The target is a SnoaL-like domain-containing protein from Bacteroidota.

Target sequence: MNINSKTRTVVIVILMLVSFTNQSMAQGAKMQVKTANDNRQVVDSFFSAMEEQKFEVIKEIFAENAVQLLPYAPEGFPNRLEGSEAIYKQFSGLNAYFGQMKFTREIFATEVPNFFFVKFKGDMEVKSGGNYKNDYLATFKLKNGKIIEYAEYFNPIVMAKTFGIKLN

The site in question is made up of residues from its helices, strands and loops. The binder is a helical miniprotein of 71 residues, which starts out with no reliable placement on the target.

Starting binder: MSEAEKKKRAKLTHGFGMAASWMPPEAFLDHLKRVFESDYDVSEEVKVEIIKEVAKEHGVDEKEVEKILKA

Predicted starting complex, target first:
């Protein structure tokens, strides 16, 4: 191939531009993986904070206007909490009734980096005696590294039987 | 009070107390009213004592509780 100086220069510039764009695409993909891993750590830290009784972490990891949903809450129980302060008060208030808590969890990343599905089991010492054990499904939606929505699907039959609550 | 009744009282007291930690104050008064109106297979005297105990634990004004119990 008989290439003059201007043709070689154009080919070199095109190859540099292609290489630069490939490097930018690789950096973008690496950033998306890092963001998903960071968000997974935020979700895991919610459970660790509960187990370690570090409830101030709730205020750090939940957005100020975050929402907690409790879709299976029995009639007469709240099924929605609005704001990180209300969410914090709920979880920190559990100290009056529960001792040690353990949450065995499986955290599933989805194709949306800011949305997680969690399957977990809770085992909580009841201060009046015995243990409360339940199975849960949950979803976490995050924005800018903070939880904006936490949907908790606890088993209401197990909860009601444990505490003698009548279901309607 | 029989041993069975003591156990049931303790279980109900804990369940209602736990539920109260989920609630804002205004919803908690409505919850206590629904508990008072419901049948839990305990005497009315025991149910009233449970409601008062849970309300005290959560800092609810005793006069507000008495309004619920008299409605």
């Amino acid at each position: 191939m008989n290439i003059n100086s201007k043709t070689r220069t154009v080919v070199i510039v095109i190859l540099m531009l292609v290489s630069f764009t490939n490097q930018s695409m690789a950096q973008g993909a690496k950033m998306q993986v890092k963001t998903a891993n960071d968000n997974r750590q935020v979700v895991d830290s919610f459970f660790s904070a509960m187990e370690e009784q570090k409830f101030e972490v709730i205020k750090e990891i939940f957005a100020e206007n975050a929402v907690q949903l409790l879709p299976y809450a029995p009639e007469g129980f709240p099924n929605r909490l609005e704001g990180s302060e209300a969410i914090y008060k709920q979880f920190s208030g559990l100290n009056a009734y529960f001792g040690q808590m353990k949450f065995t969890r499986e955290i599933f990343a989805t194709e949306v980096p800011n949305f997680f599905f969690v399957k977990f089991k809770g085992d909580m010492e009841v201060k009046s005696g015995g243990n409360y054990k339940n199975d849960y499904l949950a979803t976490f939606k995050l924005k800018n590294g903070k939880i904006i929505e936490y949907a908790e699907y606890f088993n209401p039959i197990v909860m009601a039987k444990t505490f003698g609550i009548k279901l309607n | 009070m029989s041993e069975a009744e003591k156990k049931k009282r303790a279980k109900l007291t804990h369940g209602f107390g736990m539920a109260a930690s989920w609630m804002p104050p205004e919803a908690f008064l409505d919850h206590l009213k629904r508990v008072f109106e419901s049948d839990y297979d305990v005497s009315e005297e025991v149910k009233v004592e449970i409601i008062k105990e849970v309300a005290k634990e959560h800092g609810v004004d005793e006069k507000e509780v008495e309004k619920i119990l008299k409605a």

All structures and binding effects here are computed predictions, not measurements. Edits are always to the binder, and each mutant is made from and compared with the incumbent, the best design so far.

## Mutant 1

Lys11 to Trp, Leu12 to Ser and Trp22 to Leu: the predicted effect is unfavorable for binding. All three lie in helix 1, where a large aromatic ring is added at one position and removed at another. Neither version docks convincingly, so contacts cannot explain the drop. The starting design remains the incumbent.

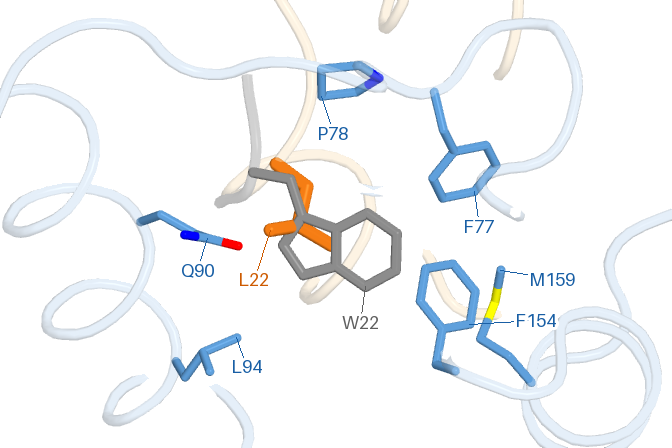
Trp22 to Leu with target Phe77, Pro78, Gln90 and Met159, showing the old side chain in gray, the new one in orange and target residues in blue. In every panel, a dashed line is a polar contact in that particular model; the text follows the consensus of the predictions, so the two can differ.

## Mutant 2

The effect of Leu12 to Phe, Met23 to Leu and Arg34 to Val on predicted binding is detrimental. These edits, in helix 1, the following loop and helix 2 respectively, make the binder greasier overall without giving it a defined position on the target. They are dropped.

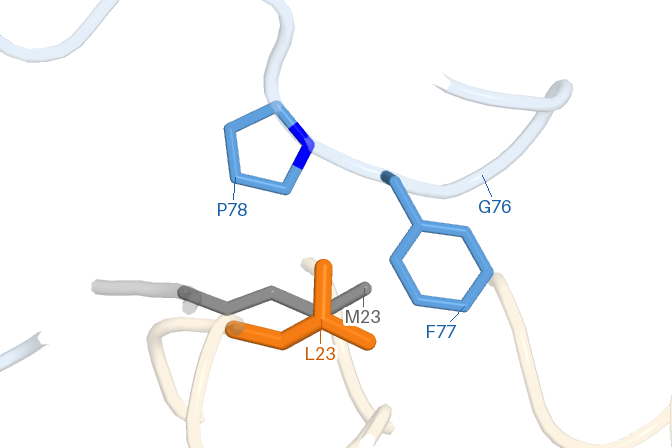
Met23 to Leu, with target Gly76, Phe77 and Pro78.

## Mutant 3

With Leu12 to Ile, Met18 to Ser and Glu57 to Ile, interaction with the target is expected to be disfavored. Helix 1 loses a flexible hydrophobic side chain at position 18, and helix 3 loses a charge. Placement is uncertain before and after, leaving the cause open and the incumbent unchanged.

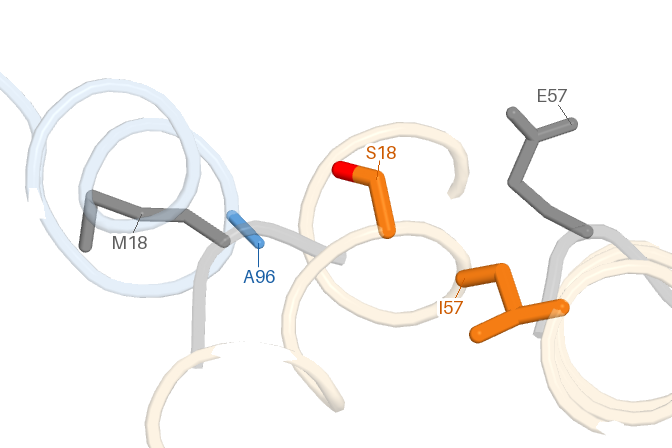
Met18 to Ser and Glu57 to Ile, with target Ala96 and the old binder overlaid on the new pose.

## Mutant 4

The short version for Ala19 to Tyr, Ser21 to Glu and Met23 to Ile: worse predicted binding. The end of helix 1 gains bulk and a negative charge, and the loop gains a branched side chain. There is still no dependable interface to interpret, and none of these edits is kept.

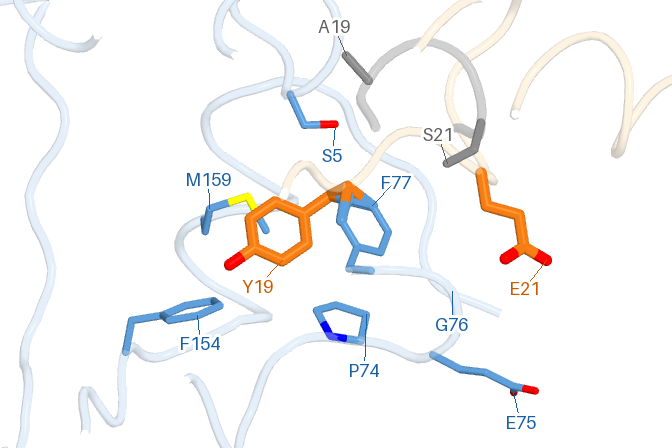
Ala19 to Tyr and Ser21 to Glu, with target Glu75, Phe77, Phe154 and Met159 and the old binder overlaid on the new pose.

## Mutant 5

His31 to Tyr and Arg34 to Tyr: the computed effect is roughly neutral for binding. Tyrosine can both pack and hydrogen-bond, but adding this pair to helix 2 leaves the binding mode unresolved. The starting design stays.

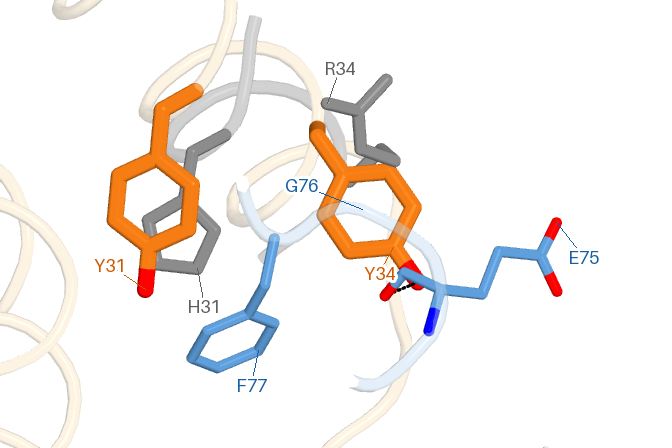
His31 to Tyr and Arg34 to Tyr, with target Glu75, Gly76 and Phe77.

## Mutant 6

The modelled effect of Gly15 to Ala, Met18 to Glu and Ala19 to Gln on binding is detrimental. This stretch of helix 1 becomes more polar, which could make it costlier to bury. That is only an inference, since neither design settles into a clear pose. The edits are discarded.

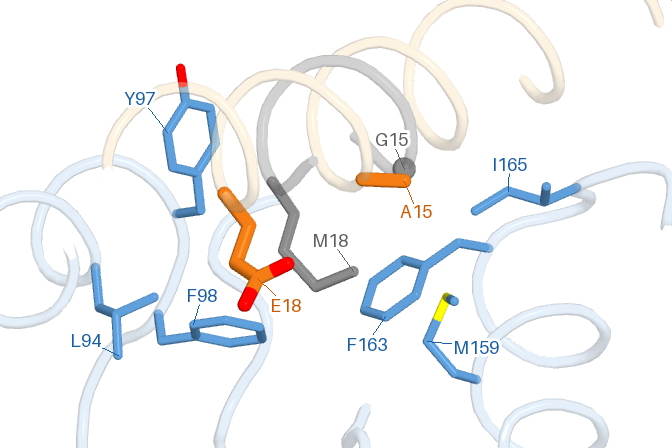
Met18 to Glu and Gly15 to Ala, with target Leu94, Phe98, Met159 and Phe163.

## Mutant 7

With Lys11 to Arg, Phe16 to Thr and Tyr40 to Trp, binding is predicted to be disfavored. Helix 1 keeps its charge but loses an aromatic ring, while loop position 40 gets a larger one. No trustworthy contacts are available to account for the result, and the incumbent holds.

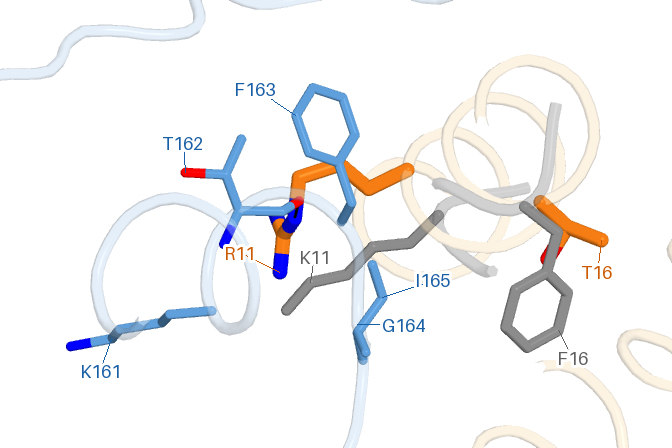
Lys11 to Arg and Phe16 to Thr, with target Thr162, Phe163 and Ile165.

## Mutant 8

The short version for His14 to Ala, Met23 to Tyr and Phe36 to Tyr: better predicted binding. The previously unplaced binder now has a defined pose. Ala14 in helix 1 rests against target Phe163. In the loop, Tyr23 hydrogen-bonds to the backbone of target Gly76 and lies against target Pro78. Tyr36 in helix 2 makes no consistent contact.

Plausibly, the small alanine lets the helix approach while Tyr23 anchors the loop, though the contributions cannot be separated. All three edits carry forward in the new incumbent.

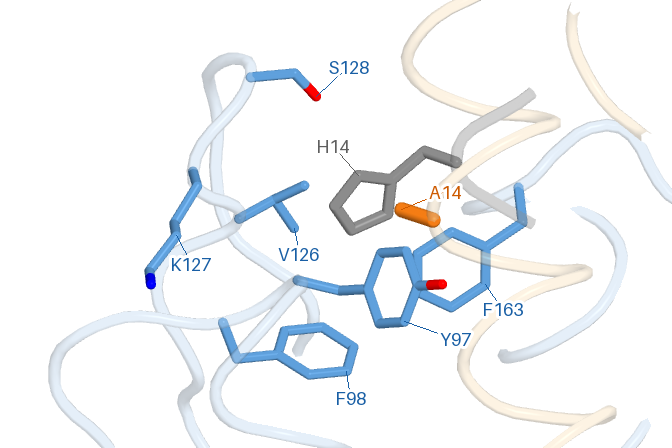
His14 to Ala, with target Tyr97, Phe98, Val126 and Phe163.

## Mutant 9

Gly15 to Phe and His31 to Phe: the predicted effect is strongly favorable for binding. Gly15 in helix 1 only grazes target Phe163 and Ile165, whereas Phe15 packs against both and reaches target Phe77 and Met159. In helix 2, Phe31 also meets target Phe77, where histidine has no lasting contact.

Elsewhere, binder Thr13 gains target Tyr97, while binder Leu12 and Phe16 lose target Gly164 and Ile165 respectively. Filling a hydrophobic gap with Phe15 is an appealing explanation, but Phe31 may share the credit. This mutant becomes the incumbent.

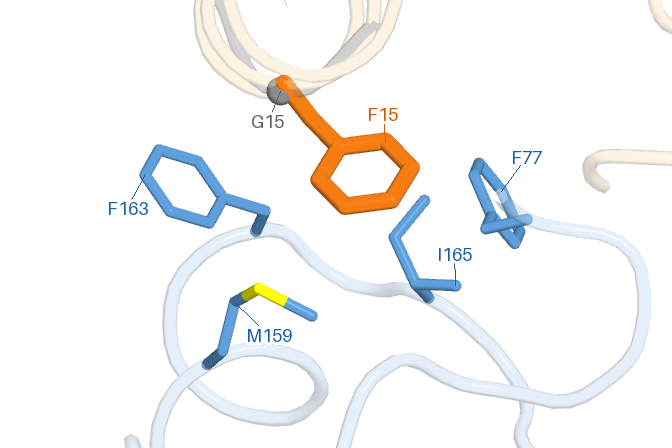
Gly15 to Phe, with target Phe77, Met159, Phe163 and Ile165.

## Mutant 10

The effect of Ala10 to Leu and Gly17 to Lys on computed binding is severely detrimental. In the incumbent, these small helix 1 residues just brush target Ser128 and Tyr97 respectively. With both enlarged, the defined pose is lost, perhaps because there is little room at such close quarters. Neither edit is kept.

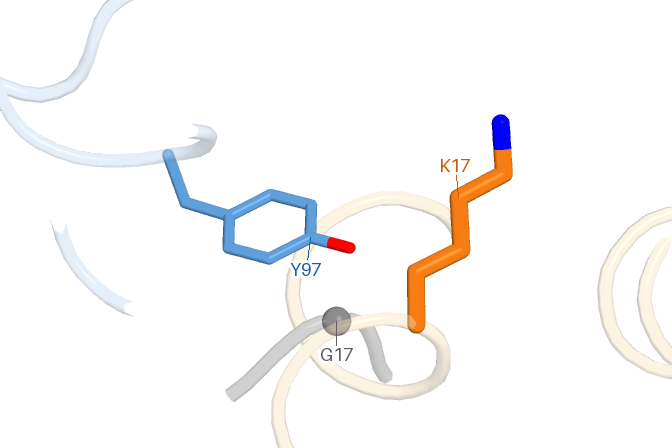
Gly17 to Lys, with target Tyr97.

## Mutant 11

With Lys11 to Ala, Ala14 to Ser and Glu57 to Asp, interaction is expected to be strongly disfavored. Binder positions 11 and 14 both still contact target Phe163. In helix 3, the shorter Asp57 loses target Ala96 but stays against target Tyr97 and adds a hydrogen bond to it.

These modest changes do not explain so large a drop, although a serine hydroxyl may be costly to bury against an aromatic ring. The incumbent stays.

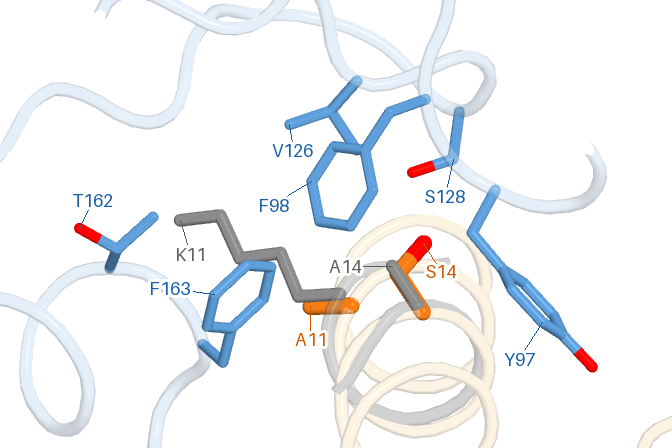
Ala14 to Ser and Lys11 to Ala, with target Tyr97, Phe98, Thr162 and Phe163.

## Mutant 12

The short version for Ala14 to Gly and Tyr23 to Phe: much worse predicted binding. Gly14 loses target Phe163 and only skims target Tyr97. Phe23 retains the packing against target Phe77 and Pro78, but lacks the hydroxyl that bonds to target Gly76. Binder Thr13 loses target Tyr97, while binder Ala10 gains a backbone hydrogen bond to target Ser128.

The missing methyl, the missing hydroxyl or glycine's tendency to loosen helices could each contribute. Both edits are dropped.

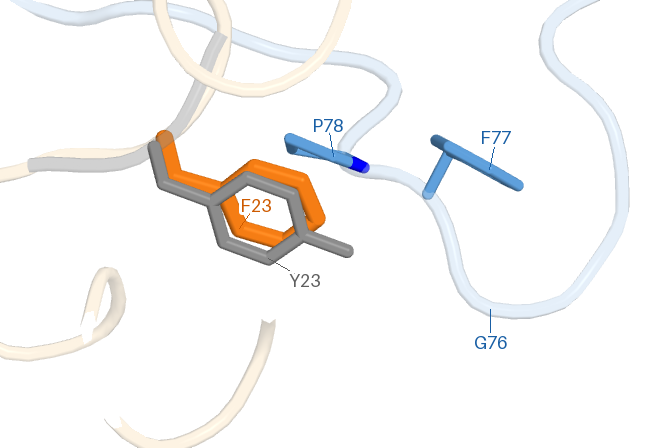
Tyr23 to Phe, with target Gly76, Phe77 and Pro78.

## Mutant 13

Tyr23 to Asp and Phe31 to Trp: the modelled effect is strongly unfavorable for binding. Asp23 gives up target Gly76, Phe77 and Pro78 for a glancing contact with target Ala86. Trp31 only grazes target Gly76 and Phe77, in place of phenylalanine's firmer packing on the latter.

Binder Ala14 also loses target Phe163, while binder Ala10 and Lys11 pick up target Ser128 and Thr162 respectively. Changes this far from the edits suggest that the whole binder shifts. The incumbent is unchanged.

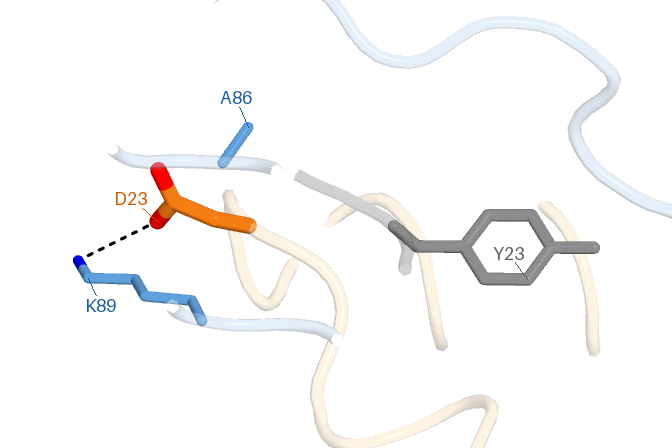
Tyr23 to Asp, with target Ala86 and Lys89 and the old binder overlaid on the new pose.

## Mutant 14

The effect of Lys11 to Leu, Gly17 to Asn and Tyr23 to Trp on predicted binding is highly detrimental. In the incumbent, Lys11 leans on target Phe163, Gly17 brushes target Tyr97, and Tyr23 holds the target's Gly76 to Pro78 loop. The mutant cannot be placed reliably.

As in mutant 10, enlarging Gly17 coincides with losing the pose. That fits crowding, but either accompanying edit could be responsible. None carries forward.

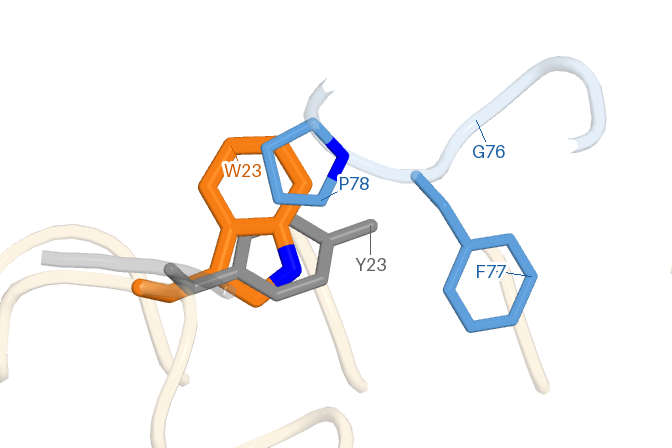
Tyr23 to Trp, with target Gly76, Phe77 and Pro78.

## Mutant 15

With Tyr40 to Leu and Glu62 to Leu, interaction with the target is predicted to be favored. Loop residue Tyr40 contacts target Ile165, whereas Leu40 has no stable partner on the target. Binder Phe16 now regains its packing against that isoleucine. Position 62, in helix 4, makes no persistent contact in either form.

The benefit therefore looks indirect, perhaps through making room for Phe16 or improving the binder's own packing. Both leucines carry forward in the new incumbent.

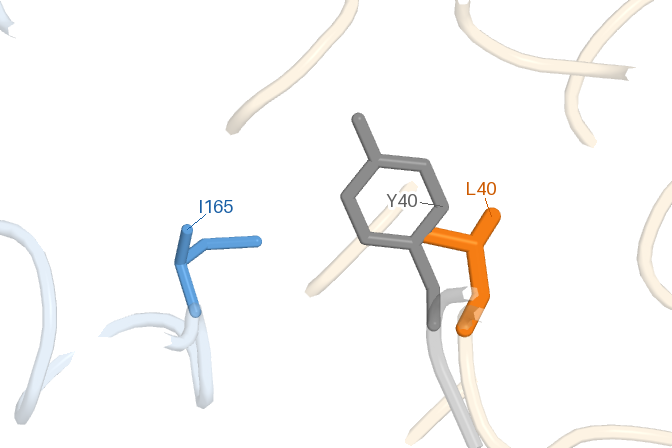
Tyr40 to Leu, with target Ile165.

## Mutant 16

The short version for Ala14 to Leu and Trp22 to Tyr: much worse computed binding. Leu14 keeps target Phe163 and adds target Tyr97 and Val126. Tyr22 retains target Leu70, Pro78 and Gln90 and hydrogen-bonds to the glutamine, but loses tryptophan's contacts with target Phe77 and Met159.

Binder Met18 also loses target Met159, binder Phe16 trades target Ile165 for Phe77, and binder Glu57 gains a hydrogen bond to target Tyr97. The new contacts apparently do not repay the disturbed hydrophobic packing, and the incumbent stays.

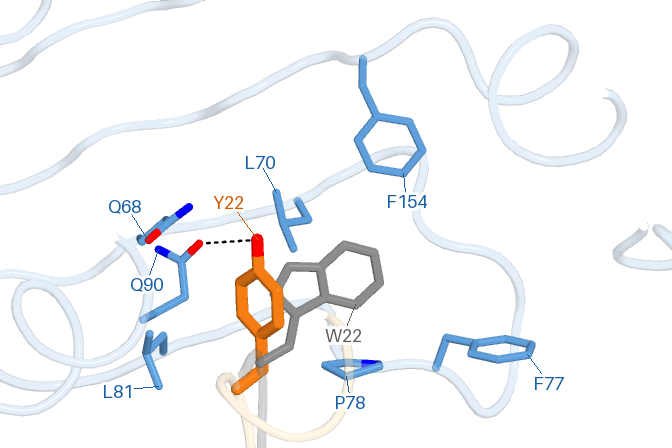
Trp22 to Tyr, with target Leu70, Phe77, Pro78 and Gln90.

## Mutant 17

Phe31 to Ala and Val54 to Ala: the expected effect is strongly unfavorable for binding. In this incumbent, Phe31 in helix 2 and Val54 in helix 3 make only marginal contact with target Phe77 and Tyr97 respectively. Yet trimming both leaves no dependable pose. Such light contacts hardly explain that, so these side chains may support the binder's fold. The edits are discarded.

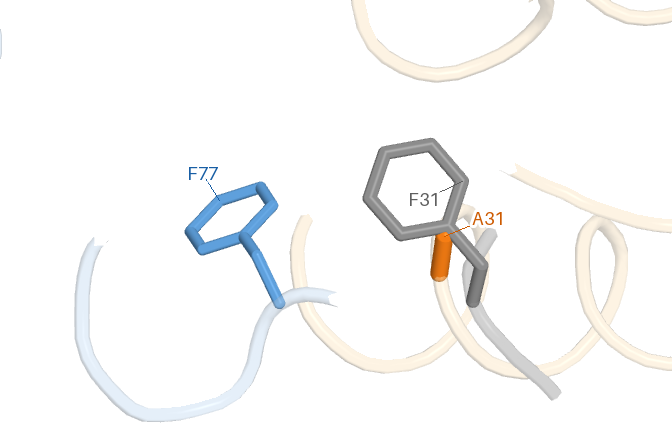
Phe31 to Ala, with target Phe77 and the mutant overlaid on the earlier design's pose.

## Mutant 18

The effect of Tyr23 to Leu and Glu57 to Ser on modelled binding is severely detrimental. Leu23 keeps target Pro78 but loses target Phe77 and the hydrogen bond to target Gly76. Ser57 scarcely reaches target Tyr97, whereas glutamate lies against both it and target Ala96.

Binder Phe16 and Trp22 also lose target Ile165 and Met159 respectively, suggesting that the loosening spreads across the interface. Neither edit is kept.

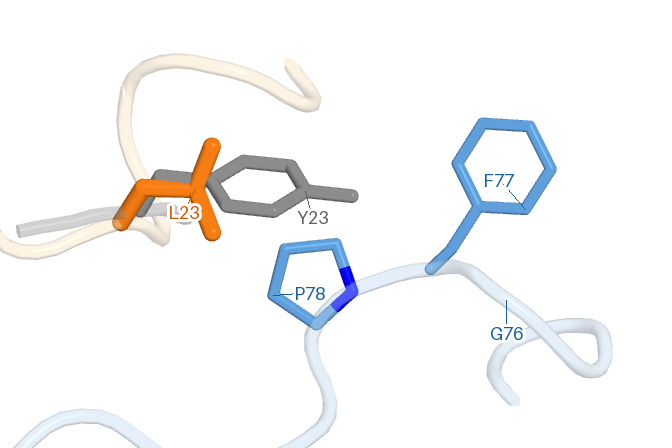
Tyr23 to Leu, with target Gly76, Phe77 and Pro78.

## What this target wants

The best design overall is mutant 15, predicted to bind far better than the start and with a confidently modelled interface. It carries His14 to Ala, Gly15 to Phe, Met23 to Tyr, His31 to Phe, Phe36 to Tyr, Tyr40 to Leu and Glu62 to Leu.

Final binder: MSEAEKKKRAKLTAFFGMAASWYPPEAFLDFLKRVYESDLDVSEEVKVEIIKEVAKEHGVDLKEVEKILKA

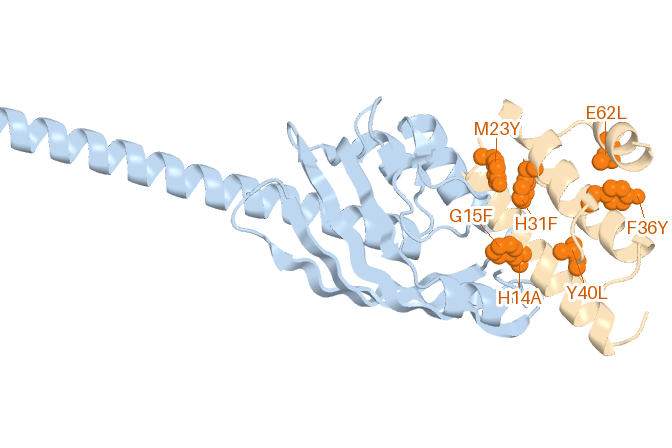
The final complex, with the target in pale blue, the binder in pale orange and side chains that differ from the start as orange spheres.

The predictions favor a hydrophobic face on helix 1, built around large side chains. Phe15 covers target Phe77, Met159, Phe163 and Ile165. Met18 meets target Leu94, Phe98, Met159 and Phe163, and Trp22 spans target Leu70, Phe77, Pro78, Gln90 and Met159.

Around these, binder Lys11 and Ala14 rest on target Phe163, while binder Phe16, Ala19 and Ser21 meet target Ile165, Phe77 and Gln90 respectively. Loop position 23 favors tyrosine, which offers a ring for target Phe77 and Pro78 and a hydroxyl for the backbone of target Gly76. From helix 3, Glu57 and His58 lie against target Tyr97.

Because the edits all come in groups, preferences at single positions remain inferences. With that caveat, the predictions favor alanine at binder position 14, glycine at 17, and retaining Phe31 and Val54 despite their light contacts. They argue against replacing Tyr23, shrinking Trp22 or Glu57, and putting polar side chains at positions 14 or 18.